The target, a PH domain-containing protein, has the sequence: MSLDVYIKSKKKEEDREWVANITHNMNKMAQRIFVSENKETLYDYVWRPEELGREIDTDEMKNVLTKGICIMISKRKSLLKYEPENGWGSYDSFLKFLIKYKEACEDHPGYIIEASR

The starting design, an 89-residue minibinder, has the sequence: HETPEEAAQRLLRALTSIIRRLRRMKGGGKELAREIASRIRAVETLADLDDVLNEYGGIEAGPEYNPDVEAESNAVVDVLVERLIRMLA

Backbone model:
């Protein structure tokens, strides 16, 4: 089971773009990464953006992802213990997913985030 | 002064701008990406890394995306991330 992330234009309702896919096995690692003063996690934004009580756009998400990537980098040693034991998913693959997602958000300002679980 | 983590965030944003421009160059994007990766690989401090990225802030880019540059530009991102992991460890 895995997550697909999309971004959608507000101006052209049909302009929906698939961005990337990541295994749900990264959930535990994502839950360790706190990206807001409300103690919301990278998991909350990436897997469950619709549950945050507001619409999340690419302008907000790019900043969340940048912070998440920097935490991934600075706390790498402590995060490696949350790598999936079965080898499906890794610190490296999750980091690459976050970078690709950030780049998509930066290239499409004002788009709306959609997560498909 | 800026913390190392704040510097890393700022440098990641700076690299994103560079990568966007590399992917939109009319020519030479692969070669320039390889040069930037080599330069990033050679530095050992955040300050030197900042200096390297500042040298490439003025890349001239057009409107068209060039997918042929993606592999080399992705490698630049990988190298920056690897250096930041070591510098912040």
């Amino acid at each position: 089971m895995s997550l697909d992330v999309y971004i959608k234009s507000k101006k052209k309702e049909e302009d929906r773009e698939w961005v990337a896919n990541i295994t749900h096995n990264m959930n535990k690692m994502a839950q360790r990464i706190f990206v807001s003063e409300n103690k919301e996690t990278l998991y909350d934004y990436v897997w469950r953006p619709e549950e945050l009580g507001r619409e999340i756009d690419t302008d907000e998400m790019k900043n969340v992802l940048t912070k998440g990537i920097c935490i991934m980098i600075s706390k790498r040693k402590s995060l490696l213990k949350y790598e999936p034991e079965n080898g499906w998913g890794s610190y490296d693959s999750f980091l690459k997913f976050l970078i690709k997602y950030k780049e998509a958000c930066e290239d499409h300002p004002g788009y709306i985030i959609e997560a498909s679980r | 002064h800026e913390t190392p983590e704040e510097a890393a965030q700022r440098l990641l944003r700076a690299l994103t701008s560079i990568i966007r421009r590399l992917r939109r160059m009319k020519g030479g994007g692969k070669e320039l990406a390889r040069e930037i990766a080599s330069r990033i690989r050679a530095v050992e401090t955040l300050a030197d890394l900042d200096d390297v990225l500042n040298e490439y802030g003025g890349i001239e880019a057009g409107p068209e995306y060039n997918p042929d540059v993606e592999a080399e530009s992705n490698a630049v991102v990988d190298v920056l991330v690897e250096r930041l992991i070591r510098m912040l460890a």

The site is a helical surface where the target's nonpolar I69, C70, I73 and I99 lie beside its charged K102, E103, E106 and D107. The binder meets it with helices 1 and 4. All structures and changes in binding described here are computational predictions, with no laboratory measurement behind them. Each round makes swaps in the binder and is judged against the parent sequence, the best design up to that point.

## Round 1: position 84

Swapping L to Y at position 84 is predicted to be harmful. The leucine, on helix 4, rests against target I73, whereas the variant cannot be placed with confidence. A large, partly polar ring may fit poorly here.

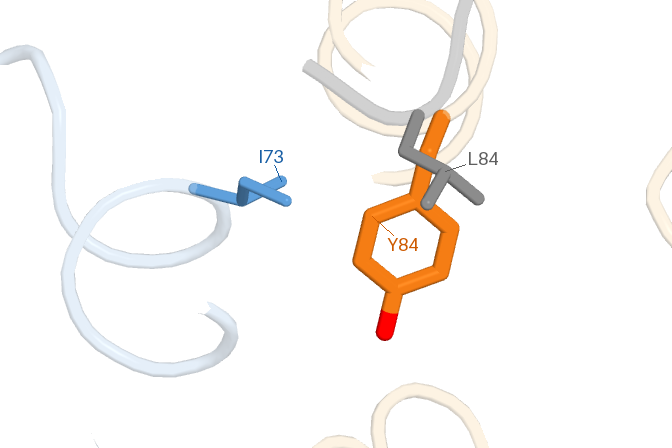
L to Y at position 84, overlaid on the parent's pose near target I73, with the old side chain gray, the new orange and target residues blue. The close-ups each come from a single predicted structure, whose polar contacts are dashed; the text follows the consensus of the predictions, so the two can differ.

## Round 2: position 81

With V to A at position 81, predicted affinity falls sharply. This helix 4 valine also contacts target I73, and no reliable complex emerges without it. Alanine probably leaves a hydrophobic gap.

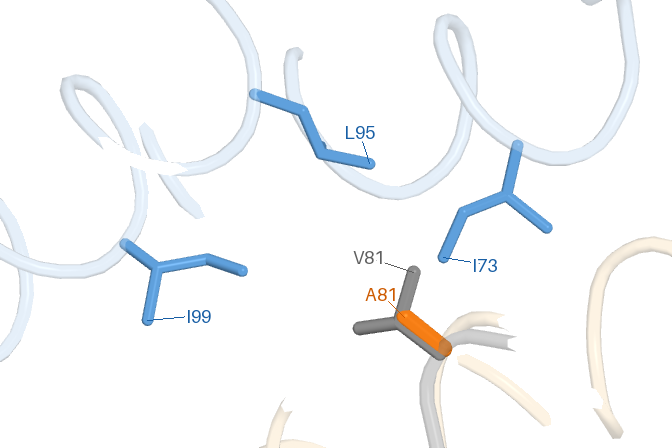
V to A at position 81, overlaid on the parent's pose near target I73, L95 and I99.

## Round 3: positions 81 and 84

Combining V to Y at position 81 with L to W at position 84 ranks far lower. Both aliphatic partners of target I73 become aromatic, and the binding mode is uncertain. Crowding is plausible, though neither swap is isolated.

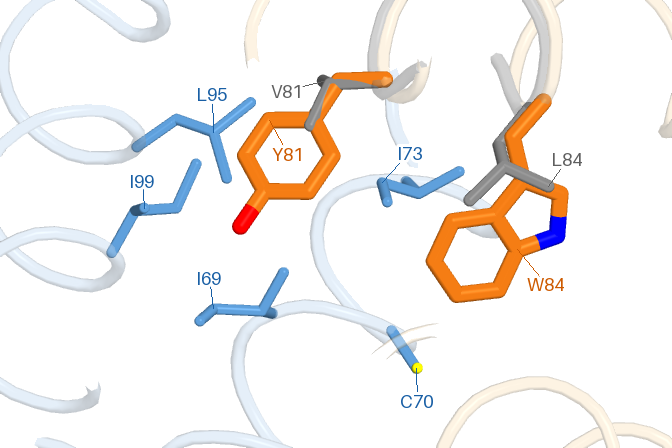
V to Y at position 81 and L to W at position 84, overlaid on the parent's pose near target I69, C70, I73, L95 and I99.

## Round 4: positions 5 and 12

Together, E to K at position 5 and L to D at position 12 are predicted to destabilize the complex greatly. On helix 1, E5 only grazes target C70 and S74, while L12 packs against target I69. The variant has no dependable pose, perhaps because burying aspartate is costly.

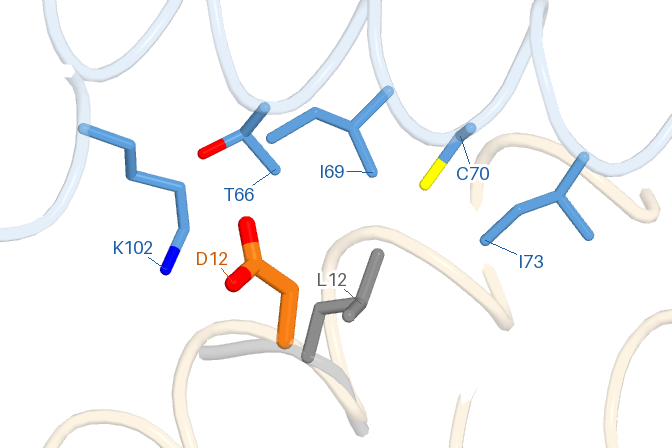
L to D at position 12, overlaid on the parent's pose near target I69, C70 and I73.

## Round 5: positions 13 and 76

Predicted affinity rises with R to N at position 13 and V to L at position 76, and both enter the parent sequence. R13 hydrogen-bonds to target N63 and leans on T66, which asparagine merely brushes. Position 76 makes no lasting target contact either way. Binder E5 and A8 gain packing on target I71 and C70, while R20 and R23 lose salt bridges. Helix 1 may settle differently, but the credit cannot be divided.

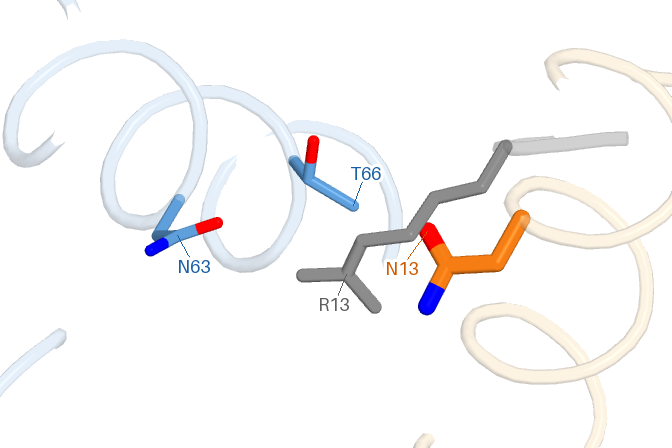
R to N at position 13, with target N63 and T66.

## Round 6: position 13

The swap N to H at position 13 is predicted to be harmless but brings no gain, so asparagine stays. Both residues only skim target T66, which may explain the tie.

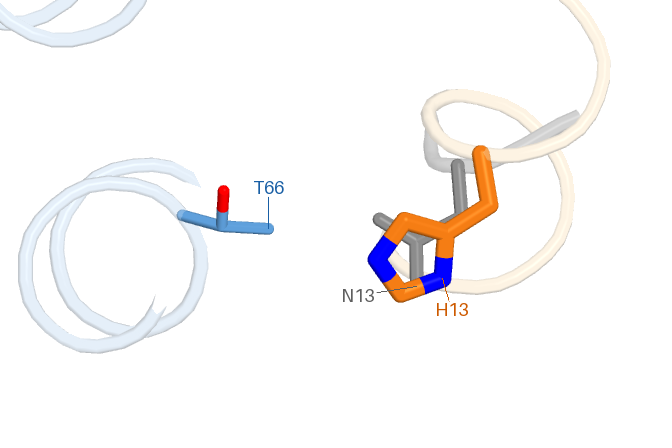
N to H at position 13, with target T66.

## Round 7: position 77

On changing V to I at position 77, predicted affinity increases greatly, and the swap is kept. Either residue packs from helix 4 against target I99, but isoleucine's extra carbon may fill the space better. Binder L12 and N13 also gain contacts with target K102, although T16 loses its hydrogen bond there.

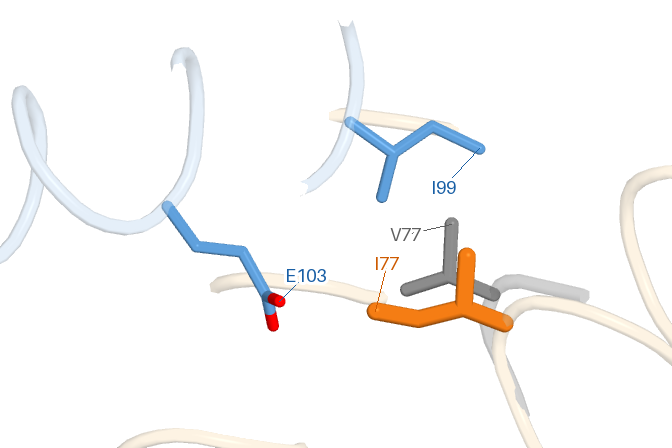
V to I at position 77, with target I99 and E103.

## Round 8: positions 23, 78 and 88

A variant with R to M at position 23, D to F at position 78 and L to H at position 88 ranks far lower. The salt bridges that R23 and D78 make in the current parent, to target E103 and K96, disappear. F78 packs against target K96 and I99, and H88 stays against S74, apparently without making up for the lost charge pairs.

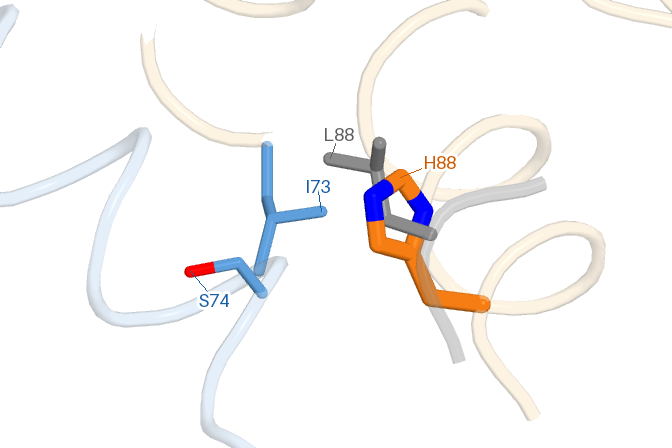
L to H at position 88, with target I73 and S74.

## Round 9: position 19

The change I to A at position 19 is predicted to be helpful and is carried forward. Both side chains scarcely reach target E103, but binder T16 now packs on that glutamate and R20 pairs with target E106. Less bulk may let these neighbours on helix 1 approach more closely.

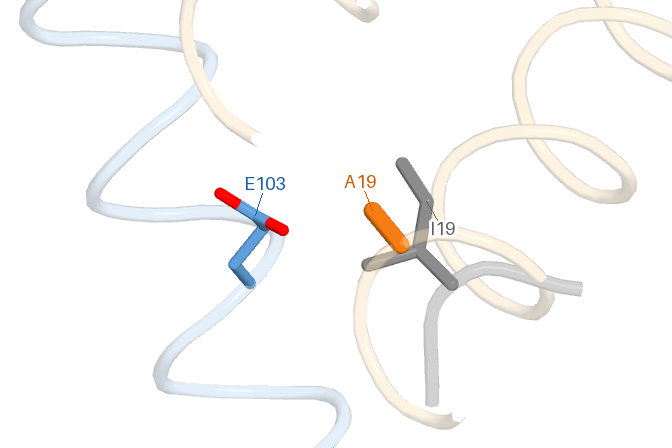
I to A at position 19, with target E103.

## Round 10: position 8

Predicted affinity decreases steeply with A to Y at position 8. Alanine lightly touches target C70, whereas tyrosine spreads over C70, I73 and S74. Binder Q9, N13 and T16 lose contacts, suggesting that the ring props helix 1 out of place.

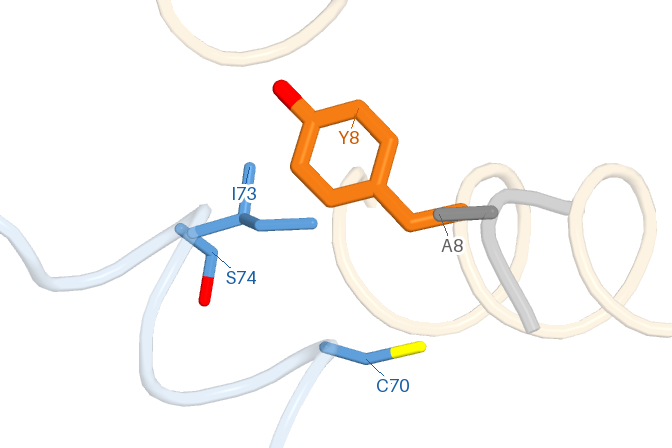
A to Y at position 8, with target C70, I73 and S74.

## Round 11: positions 8, 16 and 88

The swaps A to D at position 8, T to H at position 16 and L to Y at position 88 are predicted to be very harmful. The original residues meet the target at C70, around K102 and at S74, respectively. The variant's placement is unreliable, and no single swap can be blamed.

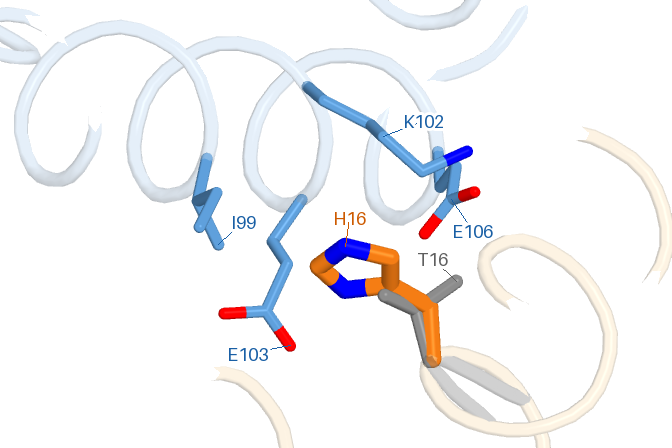
T to H at position 16, overlaid on the parent's pose near target I99, K102, E103 and E106.

## Round 12: position 16

On its own, T to N at position 16 ranks far lower. Threonine packs against target K102 and E103 and hydrogen-bonds to E106, while asparagine yields no convincing arrangement. Its amide probably cannot mimic threonine's compact pairing of methyl and hydroxyl.

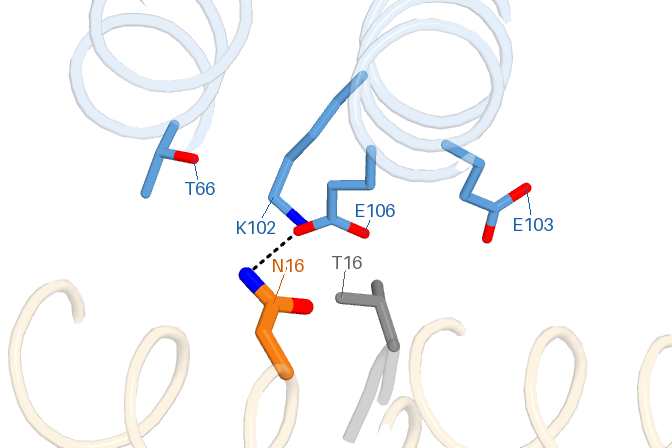
T to N at position 16, with target T66, K102, E103 and E106.

## Round 13: positions 16 and 67

Predicted affinity falls with T to S at position 16 and P to E at position 67. Serine hydrogen-bonds to target K102 but loses threonine's packing and its bond to E106. The missing methyl may be responsible, although binder position 67, without steady target contact, could act through the fold.

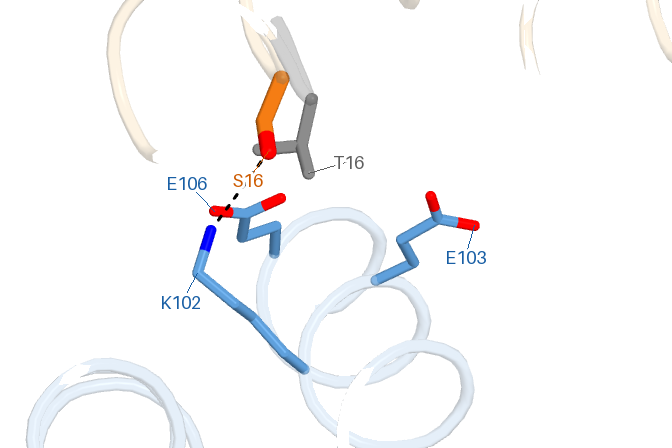
T to S at position 16, with target K102, E103 and E106.

## Round 14: position 88

Changing L to Q at position 88 is predicted to destabilize the complex strongly. Packing at this end of helix 4 moves from target S74 to I73, and distant N13 and T16 on the binder lose some of their contacts while others form. The polar side chain may shift the whole binder.

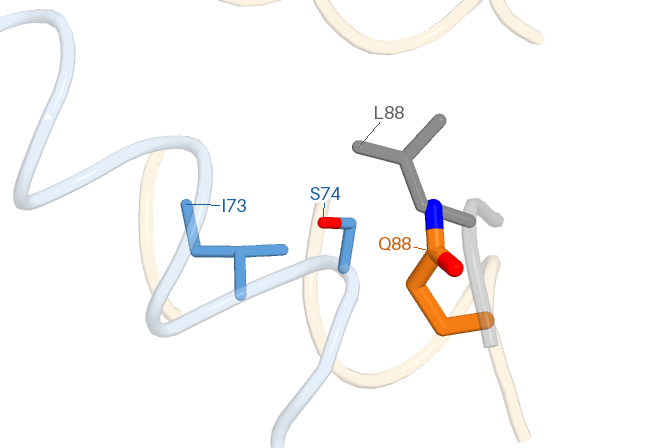
L to Q at position 88, with target I73 and S74.

## Round 15: positions 5, 77 and 89

With E to L at position 5, I to V at position 77 and A to N at position 89, the design ranks higher and becomes the parent sequence. L5 packs on target C70 and I71, which glutamate only grazes, and V77 still meets target I99. Unlike alanine, the terminal N89 hydrogen-bonds to the backbone of target I73. These gains plausibly outweigh any cost of returning to valine.

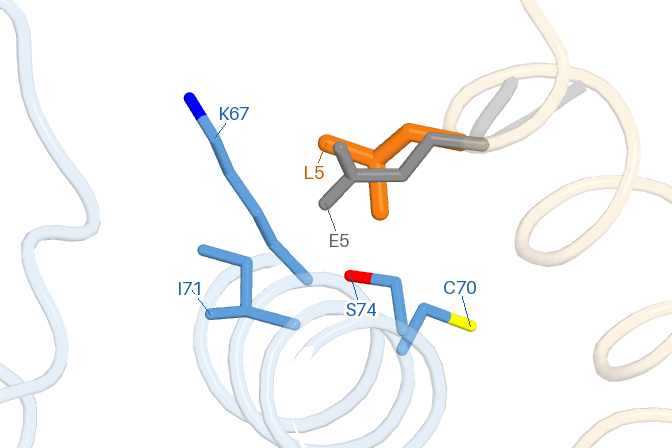
E to L at position 5, with target K67, C70, I71 and S74.

## Round 16: positions 13 and 77

After N to D at position 13 and V to I at position 77, the design ranks about the same, and neither swap is kept. Aspartate retains the hydrogen bond to target T66 and forms salt bridges with K62 and K102, but sits near the like-charged E106. That repulsion may offset any benefit from I77, which again contacts target I99.

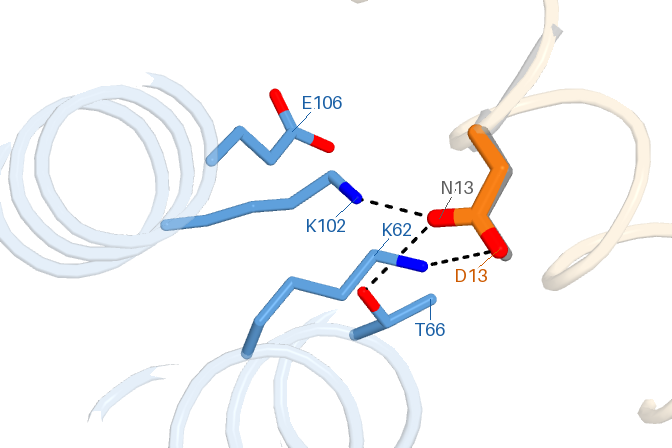
N to D at position 13, with target K62, T66, K102 and E106.

## What the predictions favor

The best design comes from round 15 and ranks far higher than the start, differing from it at L5, N13, A19, L76 and N89: HETPLEAAQRLLNALTSIARRLRRMKGGGKELAREIASRIRAVETLADLDDVLNEYGGIEAGPEYNPDVEAESNALVDVLVERLIRMLN

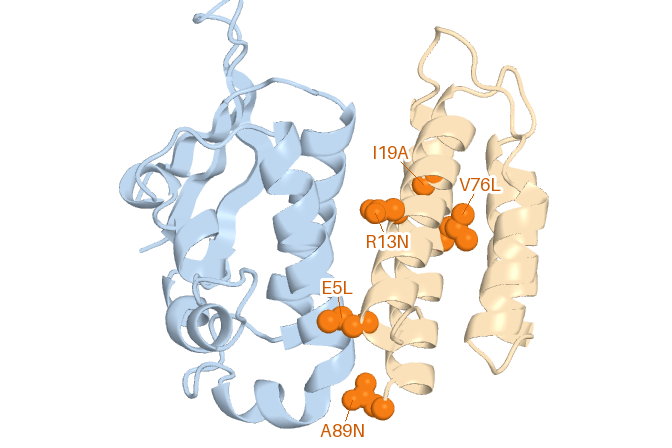
The final complex, with the target pale blue, the binder pale orange and side chains that differ from the start as orange spheres.

The predictions favor aliphatic side chains over the target's nonpolar surface. On binder helix 4, V81, L84 and I85 surround target I73, and L88 meets S74. Position 77 suits a branched residue against target I99, with isoleucine preferred in the only isolated comparison. On helix 1, L5 and L12 cover target I69 to I71, and alanine is favored at positions 8 and 19.

Polar contacts complete the modelled interface. Binder T16 combines packing with a hydrogen bond to target E106, N13 and N89 add hydrogen bonds, and R20, R23 and D78 complement target E106, E103 and K96.

Single swaps argue against tyrosine at 8 or 84, alanine at 81, asparagine at 16 and glutamine at 88. Combined swaps caution, less directly, against placing charge at 12 or removing the salt bridges at 23 and 78.